# Fitting a helical minibinder to a thioredoxin domain

The surface this binder covers combines an exposed tryptophan, a small hydrophobic patch and several arginines, spread over neighboring loops and helices. It belongs to a thioredoxin domain-containing protein from Cyanophyceae, and the binder is a helical miniprotein of 67 residues.

Target sequence: MSLPLAALLLTVGSSQPVGLPGLVSVGAPPRIPATAGWVAQKQTGALAPSLQGRPVVVDIYASWCPACRTIAPTLRSLQQSKAGKATFVTLDVSDAATLKASRERARALGLGAFLEANRSQTSLVAVIDPATGTTAKTFRASTDAAAYTAAINKVQAMIRR

Starting binder: DEEKLLKKMMKEIKKDYKKGKLDEEEYEEFMFLSNDLESGDDDSEEYFEEFMKKNPKFMEYYIKLNQ

Here is the predicted structure of the unmutated complex.
Amino acid sequence: MSLPLAALLLTVGSSQPVGLPGLVSVGAPPRIPATAGWVAQKQTGALAPSLQGRPVVVDIYASWCPACRTIAPTLRSLQQSKAGKATFVTLDVSDAATLKASRERARALGLGAFLEANRSQTSLVAVIDPATGTTAKTFRASTDAAAYTAAINKVQAMIRR
Amino acid sequence: DEEKLLKKMMKEIKKDYKKGKLDEEEYEEFMFLSNDLESGDDDSEEYFEEFMKKNPKFMEYYIKLNQ
Repeated sequence: MSLPLAALLLTVGSSQPVGLPGLVSVGAPPRIPATAGWVAQKQTGALAPSLQGRPVVVDIYASWCPACRTIAPTLRSLQQSKAGKATFVTLDVSDAATLKASRERARALGLGAFLEANRSQTSLVAVIDPATGTTAKTFRASTDAAAYTAAINKVQAMIRR
Repeated sequence: DEEKLLKKMMKEIKKDYKKGKLDEEEYEEFMFLSNDLESGDDDSEEYFEEFMKKNPKFMEYYIKLNQ
């Protein structure tokens, strides 16, 4: 888009709907035909083979996010204490270049839909069952290490079944 | 230019958020959508325009800084 701000002034009076439930997600995956591609790719529920076998902890990070800095020591401690027992994935959306890279990485890991659904929710941490891509627990701006640990252990128990 | 104006908006909006003047979710969405717009993703214009339409407070920054 070469002229977004000027075009924005011309469209301020547009009749485009606002307040639609899931507005961002309604238009989020137009690069993939929504009618067939998303539903037919139910296998995007399962995460990439490289993530299988352990709980996956995904956080959305940005340098402009104060809450992200607040939770960073907690996430670092979890990464250390759960090394080899959970996989940690940070999706960095700090700037245009890192966002583009994170989209490519998320798609490769089977987290593309997750990223697009939650993308502006920096400091979000999700504990995911990689076999199904199902989020077992979501946190926002939380420093509650015990709650993170409980969620990780729950998914680990699900995987062992 | 337009890229420079967007960066000025991001700076001022970040400053006002730190002062407690802006809602956290709206701030986070604006910052993400601005970077998405700069990334050139296919739908980024539509999402940015919808956000600005829904949040006229943010349009006021555009008007003020665009002179």

Every structure and outcome here comes from computation, with nothing measured at the bench. Each mutant is built from the best design so far, called the current lead, and compared with it. Target residues are labeled as such; all others belong to the binder.

## The target's N-terminal segment and exposed tryptophan

The first mutant has methionine in place of Glu45, a helix 3 residue that grazes target Ser2 and Pro4. Should this edit be adopted, the target is predicted to be held more weakly. The mutant has no reliable modeled position, so contacts cannot explain the loss.

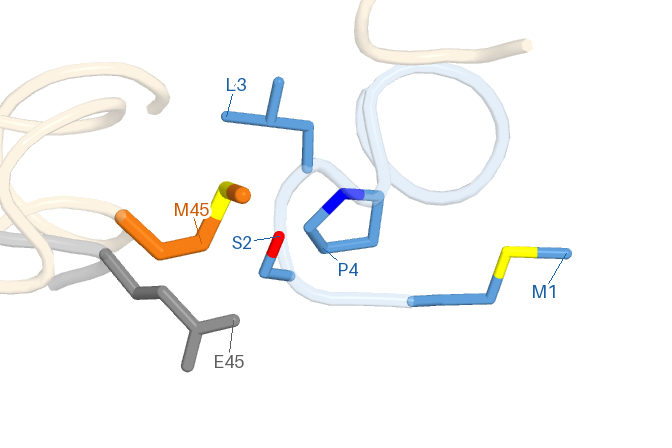
Methionine in place of Glu45 near target Ser2 and Pro4, with the old side chain gray, the new one orange and target residues blue. Each close-up shows one of several predicted models, with close polar atoms joined by dashes; the description keeps to bonds found in a majority of the models.

Next comes tyrosine in place of Met31, which lies against target Trp64 from helix 2. With this edit, predicted binding gets worse. The binder's placement becomes uncertain; a rigid ring may fit poorly where flexible methionine can mold itself to the tryptophan.

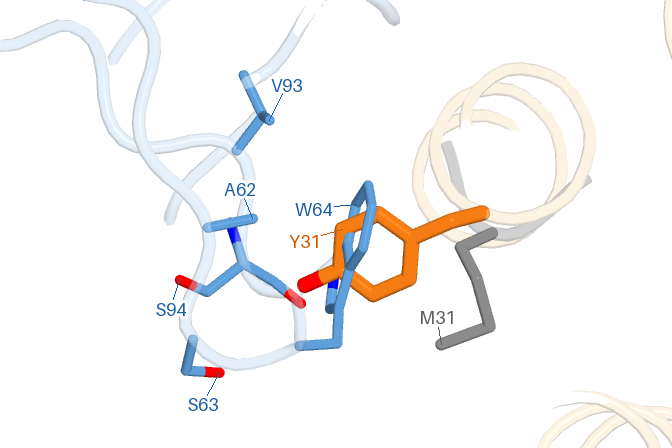
Tyrosine in place of Met31 near target Trp64 and Val93, overlaid on the earlier design's pose.

Tryptophan in place of Met52 enlarges a helix 3 side chain that touches target Leu8. The edit is likely a setback for modeled binding. No dependable arrangement emerges, perhaps because the indole is too bulky. The starting design remains the current lead.

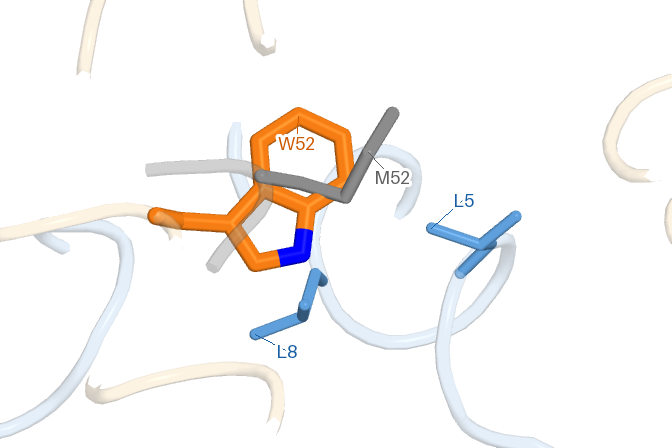
Tryptophan in place of Met52, with target Leu5 and Leu8.

## Target Arg119 and the hydrophobic patch

Another helix 3 mutant has glutamate in place of Tyr47, which rests against target Arg119. Should it be adopted, the target is expected to be held far more tightly. Glu47 forms a salt bridge with that arginine, suggesting that an opposite charge suits it better than an aromatic ring does. This mutant becomes the current lead.

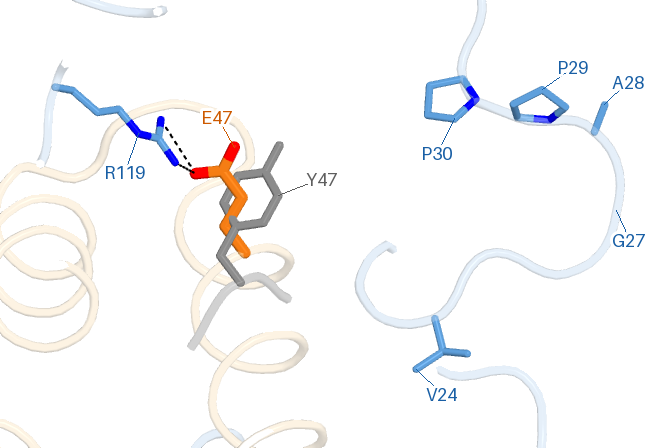
Glutamate in place of Tyr47, with target Arg119, Pro29 and Pro30.

On helix 2, Phe32 nestles among target Val93, Leu99, Arg119 and Ser120. When it comes to aspartate in place of Phe32, computed binding gets far worse. The binder cannot be placed with confidence. A short carboxylate probably leaves the patch uncovered and is costly to remove from water.

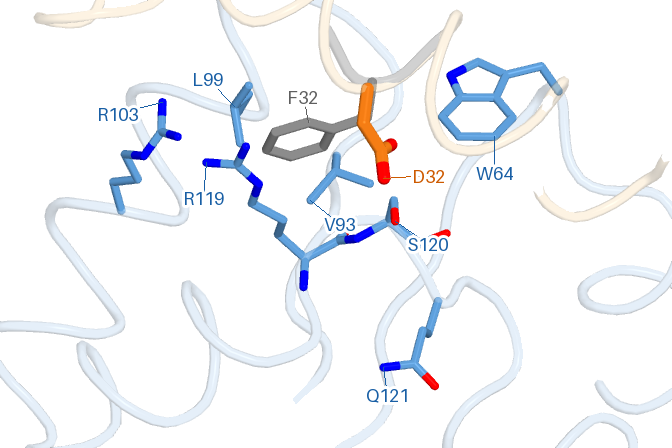
Aspartate in place of Phe32 among target Val93, Leu99 and Arg119, overlaid on the earlier pose.

A double mutant puts glutamate in place of both Phe32, on that same patch, and Ser39, which touches target Ala96. The pair is likely a large setback for predicted binding. Neither new side chain has trustworthy contacts. Loss of the ring may again be responsible, but the two effects cannot be separated.

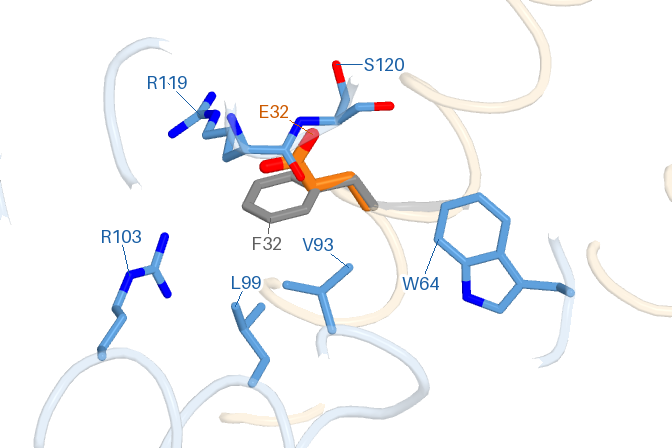
Glutamate in place of Phe32 near target Val93, Leu99 and Arg119, overlaid on the earlier pose.

## The edge around target Trp64 and Arg69

Glutamate in place of Lys14 reverses a charge on helix 1, where the lysine only brushes target Trp64. Should this edit be adopted, a tighter hold on the target is predicted. The binder shifts, and Glu14 settles against the tryptophan. Removing a positive charge plausibly eases the approach to an arginine-rich surface. Glu14 joins Glu47 in the current lead.

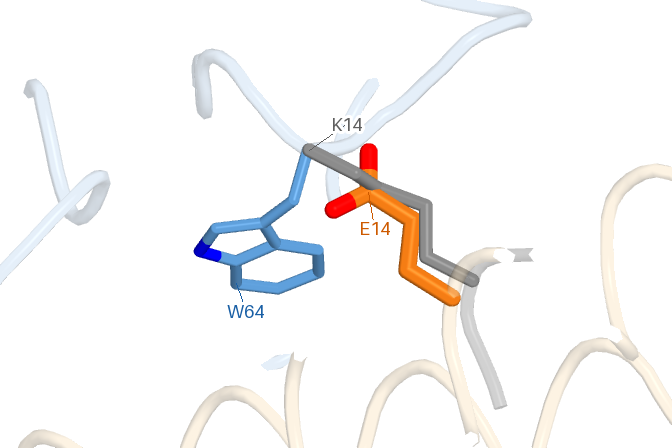
Glutamate in place of Lys14, beside target Trp64.

Asp23 sits in a binder loop and has no lasting contact with the target. With serine in place of Asp23, modeled binding gets worse. The binder moves, Glu24 gains a salt bridge to target Arg140, and Lys18 no longer sits close to target Arg69. Both contact changes look favorable, so they leave the result unexplained.

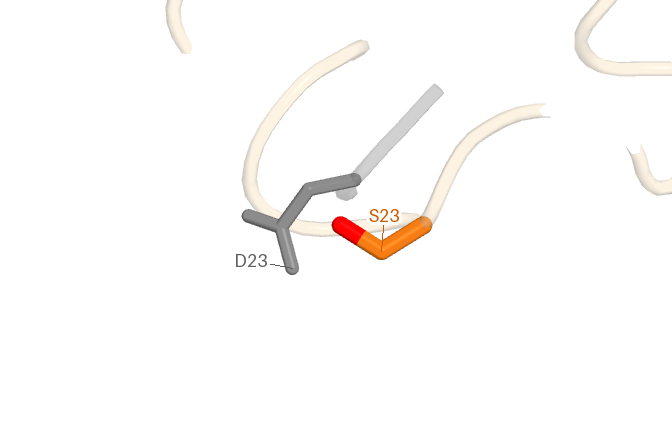
Serine in place of Asp23, with no target residue near enough to be shown.

The next mutant combines glutamate in place of Lys18 with leucine in place of Glu38. Lys18, on helix 1, lies near the like charge of target Arg69, while Glu38, on helix 2, skims target Ala96. The pair is likely an improvement in predicted binding. In a shifted pose, Glu18 forms a salt bridge with target Arg69, and Leu38 still only skims the alanine. Turning repulsion into attraction is a plausible reason, although neither edit is tested alone. Both enter the current lead.

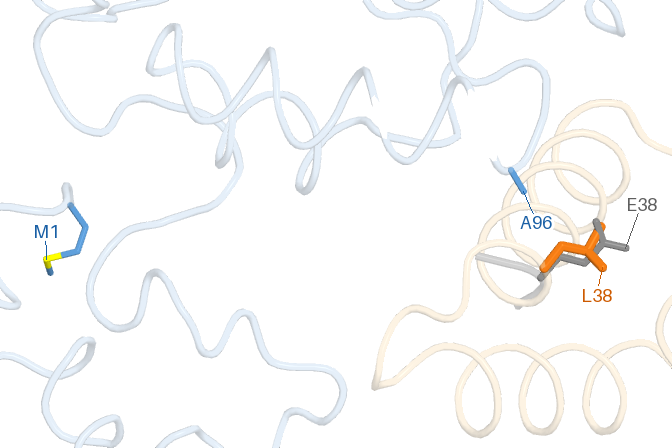
Leucine in place of Glu38, with target Met1 and Ala96.

## Across the face from target Arg119 to Trp64

Lysine in place of Glu47 reverses the charge that pairs with target Arg119. Should it be adopted, the target is expected to be held far more weakly. No convincing bound arrangement remains. Lysine presumably repels the arginine, consistent with the advantage of glutamate over tyrosine here.

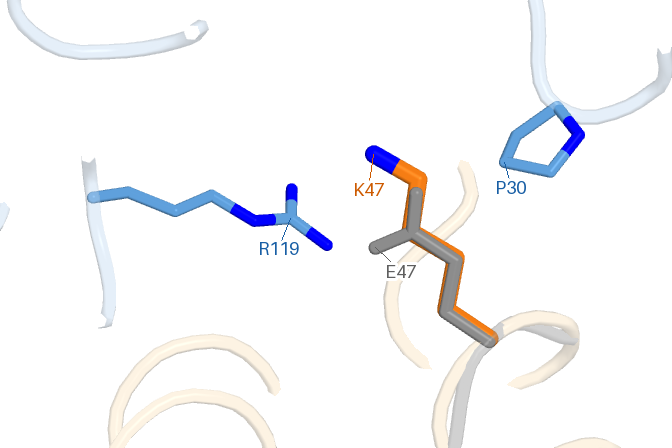
Lysine in place of Glu47 near target Pro30 and Arg119, overlaid on the earlier pose.

Now consider tryptophan in place of Glu14, which lies against target Trp64. Predicted binding gets far worse. Trp14 touches both target Ser63 and Trp64, but the binder shifts. Accommodating the large ring may disturb the fit elsewhere, so an added contact need not be a benefit.

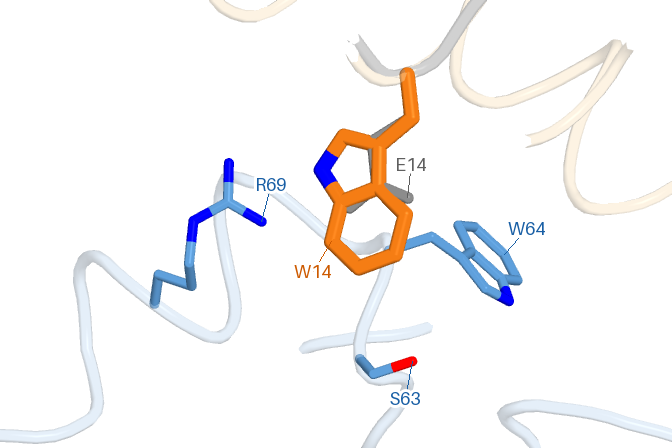
Tryptophan in place of Glu14 near target Ser63, Trp64 and Arg69, with the old binder overlaid on the new pose.

Glutamine in place of Phe32 puts a neutral amide where the ring meets target Val93, Leu99, Arg119 and Ser120. This edit is likely a major setback for computed binding, and the resulting pose is uncertain. Since glutamine is uncharged, the common problem at this position appears to be loss of the large hydrophobic ring.

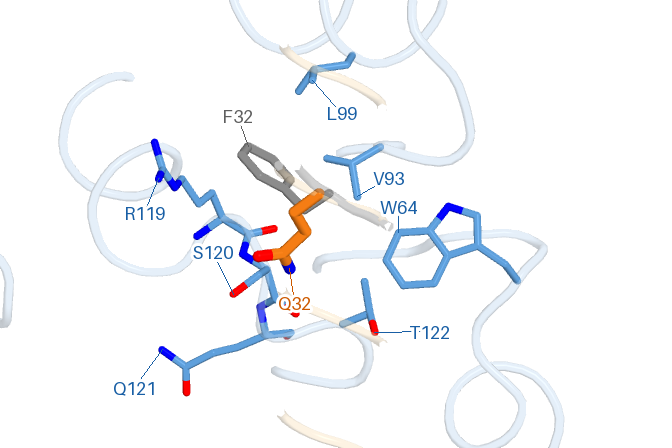
Glutamine in place of Phe32 among target Val93, Leu99, Arg119 and Ser120, overlaid on the earlier pose.

Tyr27, on helix 2, leans on target Trp64 and hydrogen bonds to its backbone. Should methionine be adopted in place of Tyr27, the modeled hold on the target weakens. Met27 keeps the packing but loses the hydrogen bond, which probably helps to position the helix. The current lead retains tyrosine.

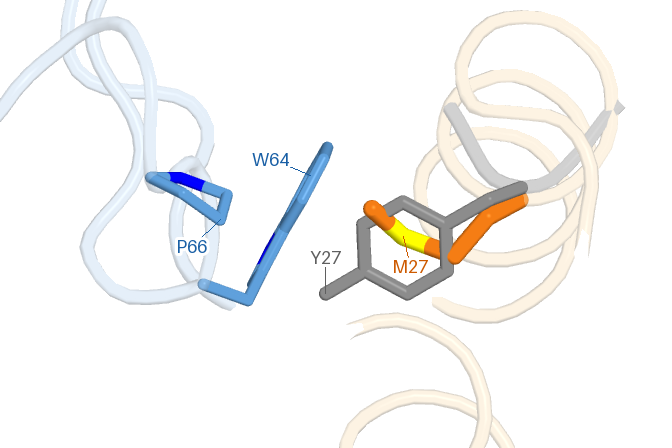
Methionine in place of Tyr27 near target Trp64 and Pro66, with the old binder overlaid on the new pose.

## The rim at target Arg140

Glu24, early in helix 2, makes glancing contact with target Ala67 and Arg140. When it comes to glutamine in place of Glu24, predicted binding gets better. Gln24 itself hardly touches target Arg140, but the binder shifts, and Glu29 gains a salt bridge to target Arg119 and a hydrogen bond to target Ser120. The benefit may therefore be indirect. Gln24 is carried into the current lead.

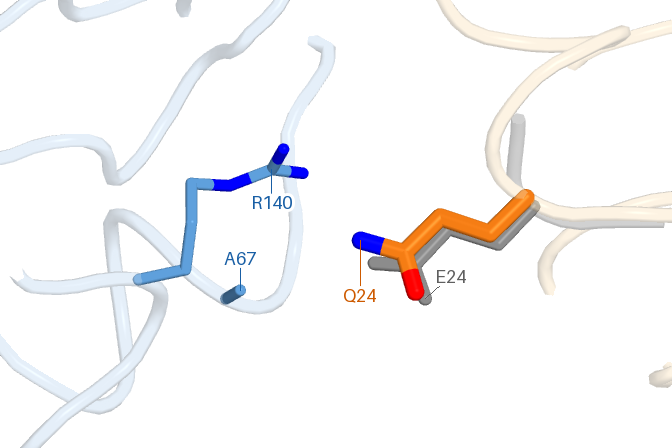
Glutamine in place of Glu24, with target Ala67 and Arg140.

Aspartate in place of Glu28 shortens a helix 2 side chain that touches target Trp64 and pairs with target Arg140. The edit is likely a setback for modeled binding. Asp28 keeps both contacts and adds a hydrogen bond to target Thr122, while Gln24 gains contacts with target Thr122, Ser123 and Arg140. However, as the binder moves, Glu14 and Tyr27 lose their packing against target Trp64, and Glu29 loses its salt bridge. The shorter reach seems to preserve local contacts at the expense of others.

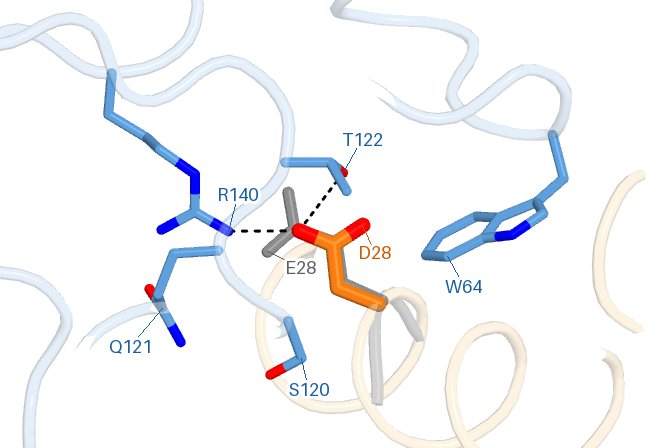
Aspartate in place of Glu28 near target Trp64, Thr122 and Arg140, with the old binder overlaid on the new pose.

## The flanks at target Arg103 and Trp64

Farther along helix 2, Asp36 touches target Leu99 and forms a salt bridge with target Arg103. Should glutamine be adopted in place of Asp36, the target is predicted to be held far more weakly. Gln36 trades the salt bridge for hydrogen bonds to the backbone of target Val93, Asp95 and Ala96. In the shifted pose, Phe32 and Asn35 reach target Trp64, but Glu14 and Tyr27 lose their contacts with it. The charge pair probably helps keep the whole binder in register.

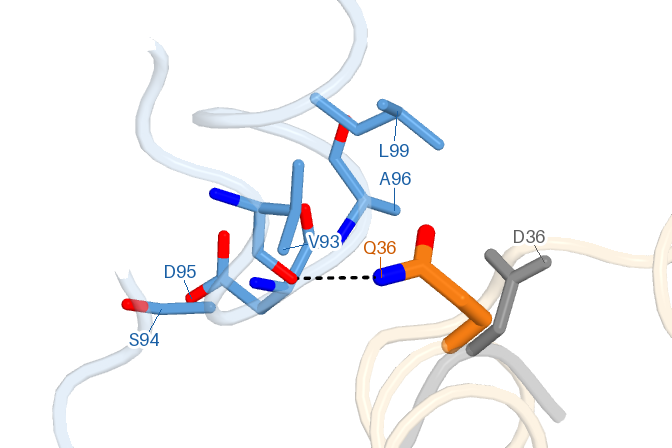
Glutamine in place of Asp36 near target Val93, Asp95, Ala96 and Leu99, with the old binder overlaid on the new pose.

Methionine in place of Glu14 removes the charge from the helix 1 side chain resting on target Trp64. This edit is likely a wash for predicted binding, and the current lead keeps glutamate. The pose shifts, yet Met14 still meets the tryptophan. Taken with the lysine and tryptophan results, this suggests that position 14 needs a flexible side chain without positive charge, and that negative charge is optional.

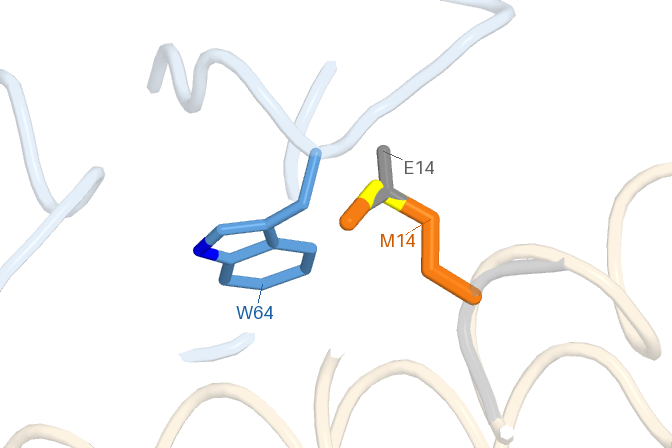
Methionine in place of Glu14 beside target Trp64, with the old binder overlaid on the new pose.

## The whole interface

The best design of the series has glutamate in place of Lys14, Lys18 and Tyr47, glutamine in place of Glu24, and leucine in place of Glu38. Its predicted binding is far better than that of the starting design, and its interface is modeled with confidence. The initial packing against the target's N-terminal segment is absent.

Final binder: DEEKLLKKMMKEIEKDYEKGKLDQEEYEEFMFLSNDLLSGDDDSEEEFEEFMKKNPKFMEYYIKLNQ

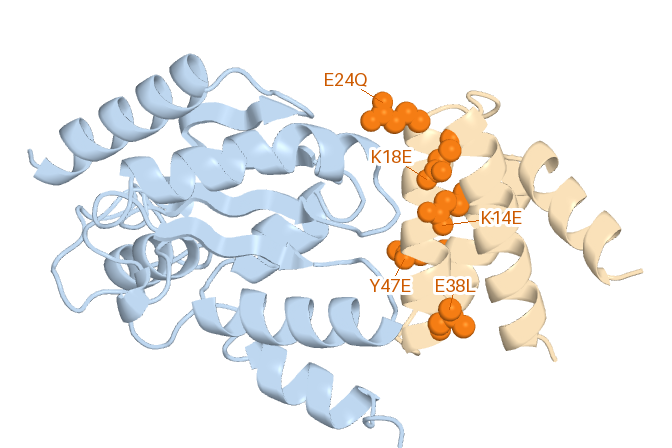
The final complex, with the target pale blue, the binder pale orange and side chains that differ from the start shown as orange spheres.

For this target, the predictions favor a hydrophobic center built on helix 2. Phe32 covers the patch around target Leu99, while flexible Met31 and hydrogen-bonding Tyr27 meet target Trp64. Glutamate or methionine at position 14 adds to that packing from helix 1.

Around the center, they favor acidic side chains facing the arginines. The evidence is clearest for Glu47 with target Arg119 and Asp36 with target Arg103. Glu28 pairs with target Arg140, and Glu18 with target Arg69, although Glu18 is assessed only together with Leu38. Acid is not preferred everywhere: neutral glutamine does better at position 24.

The predictions disfavor polar replacements for Phe32, lysine at positions 14 and 47, and bulky aromatic rings at positions 14 and 31. They also disfavor shortening Glu28 or exchanging Asp36 for glutamine, edits that gain local hydrogen bonds while giving up contacts elsewhere on the interface.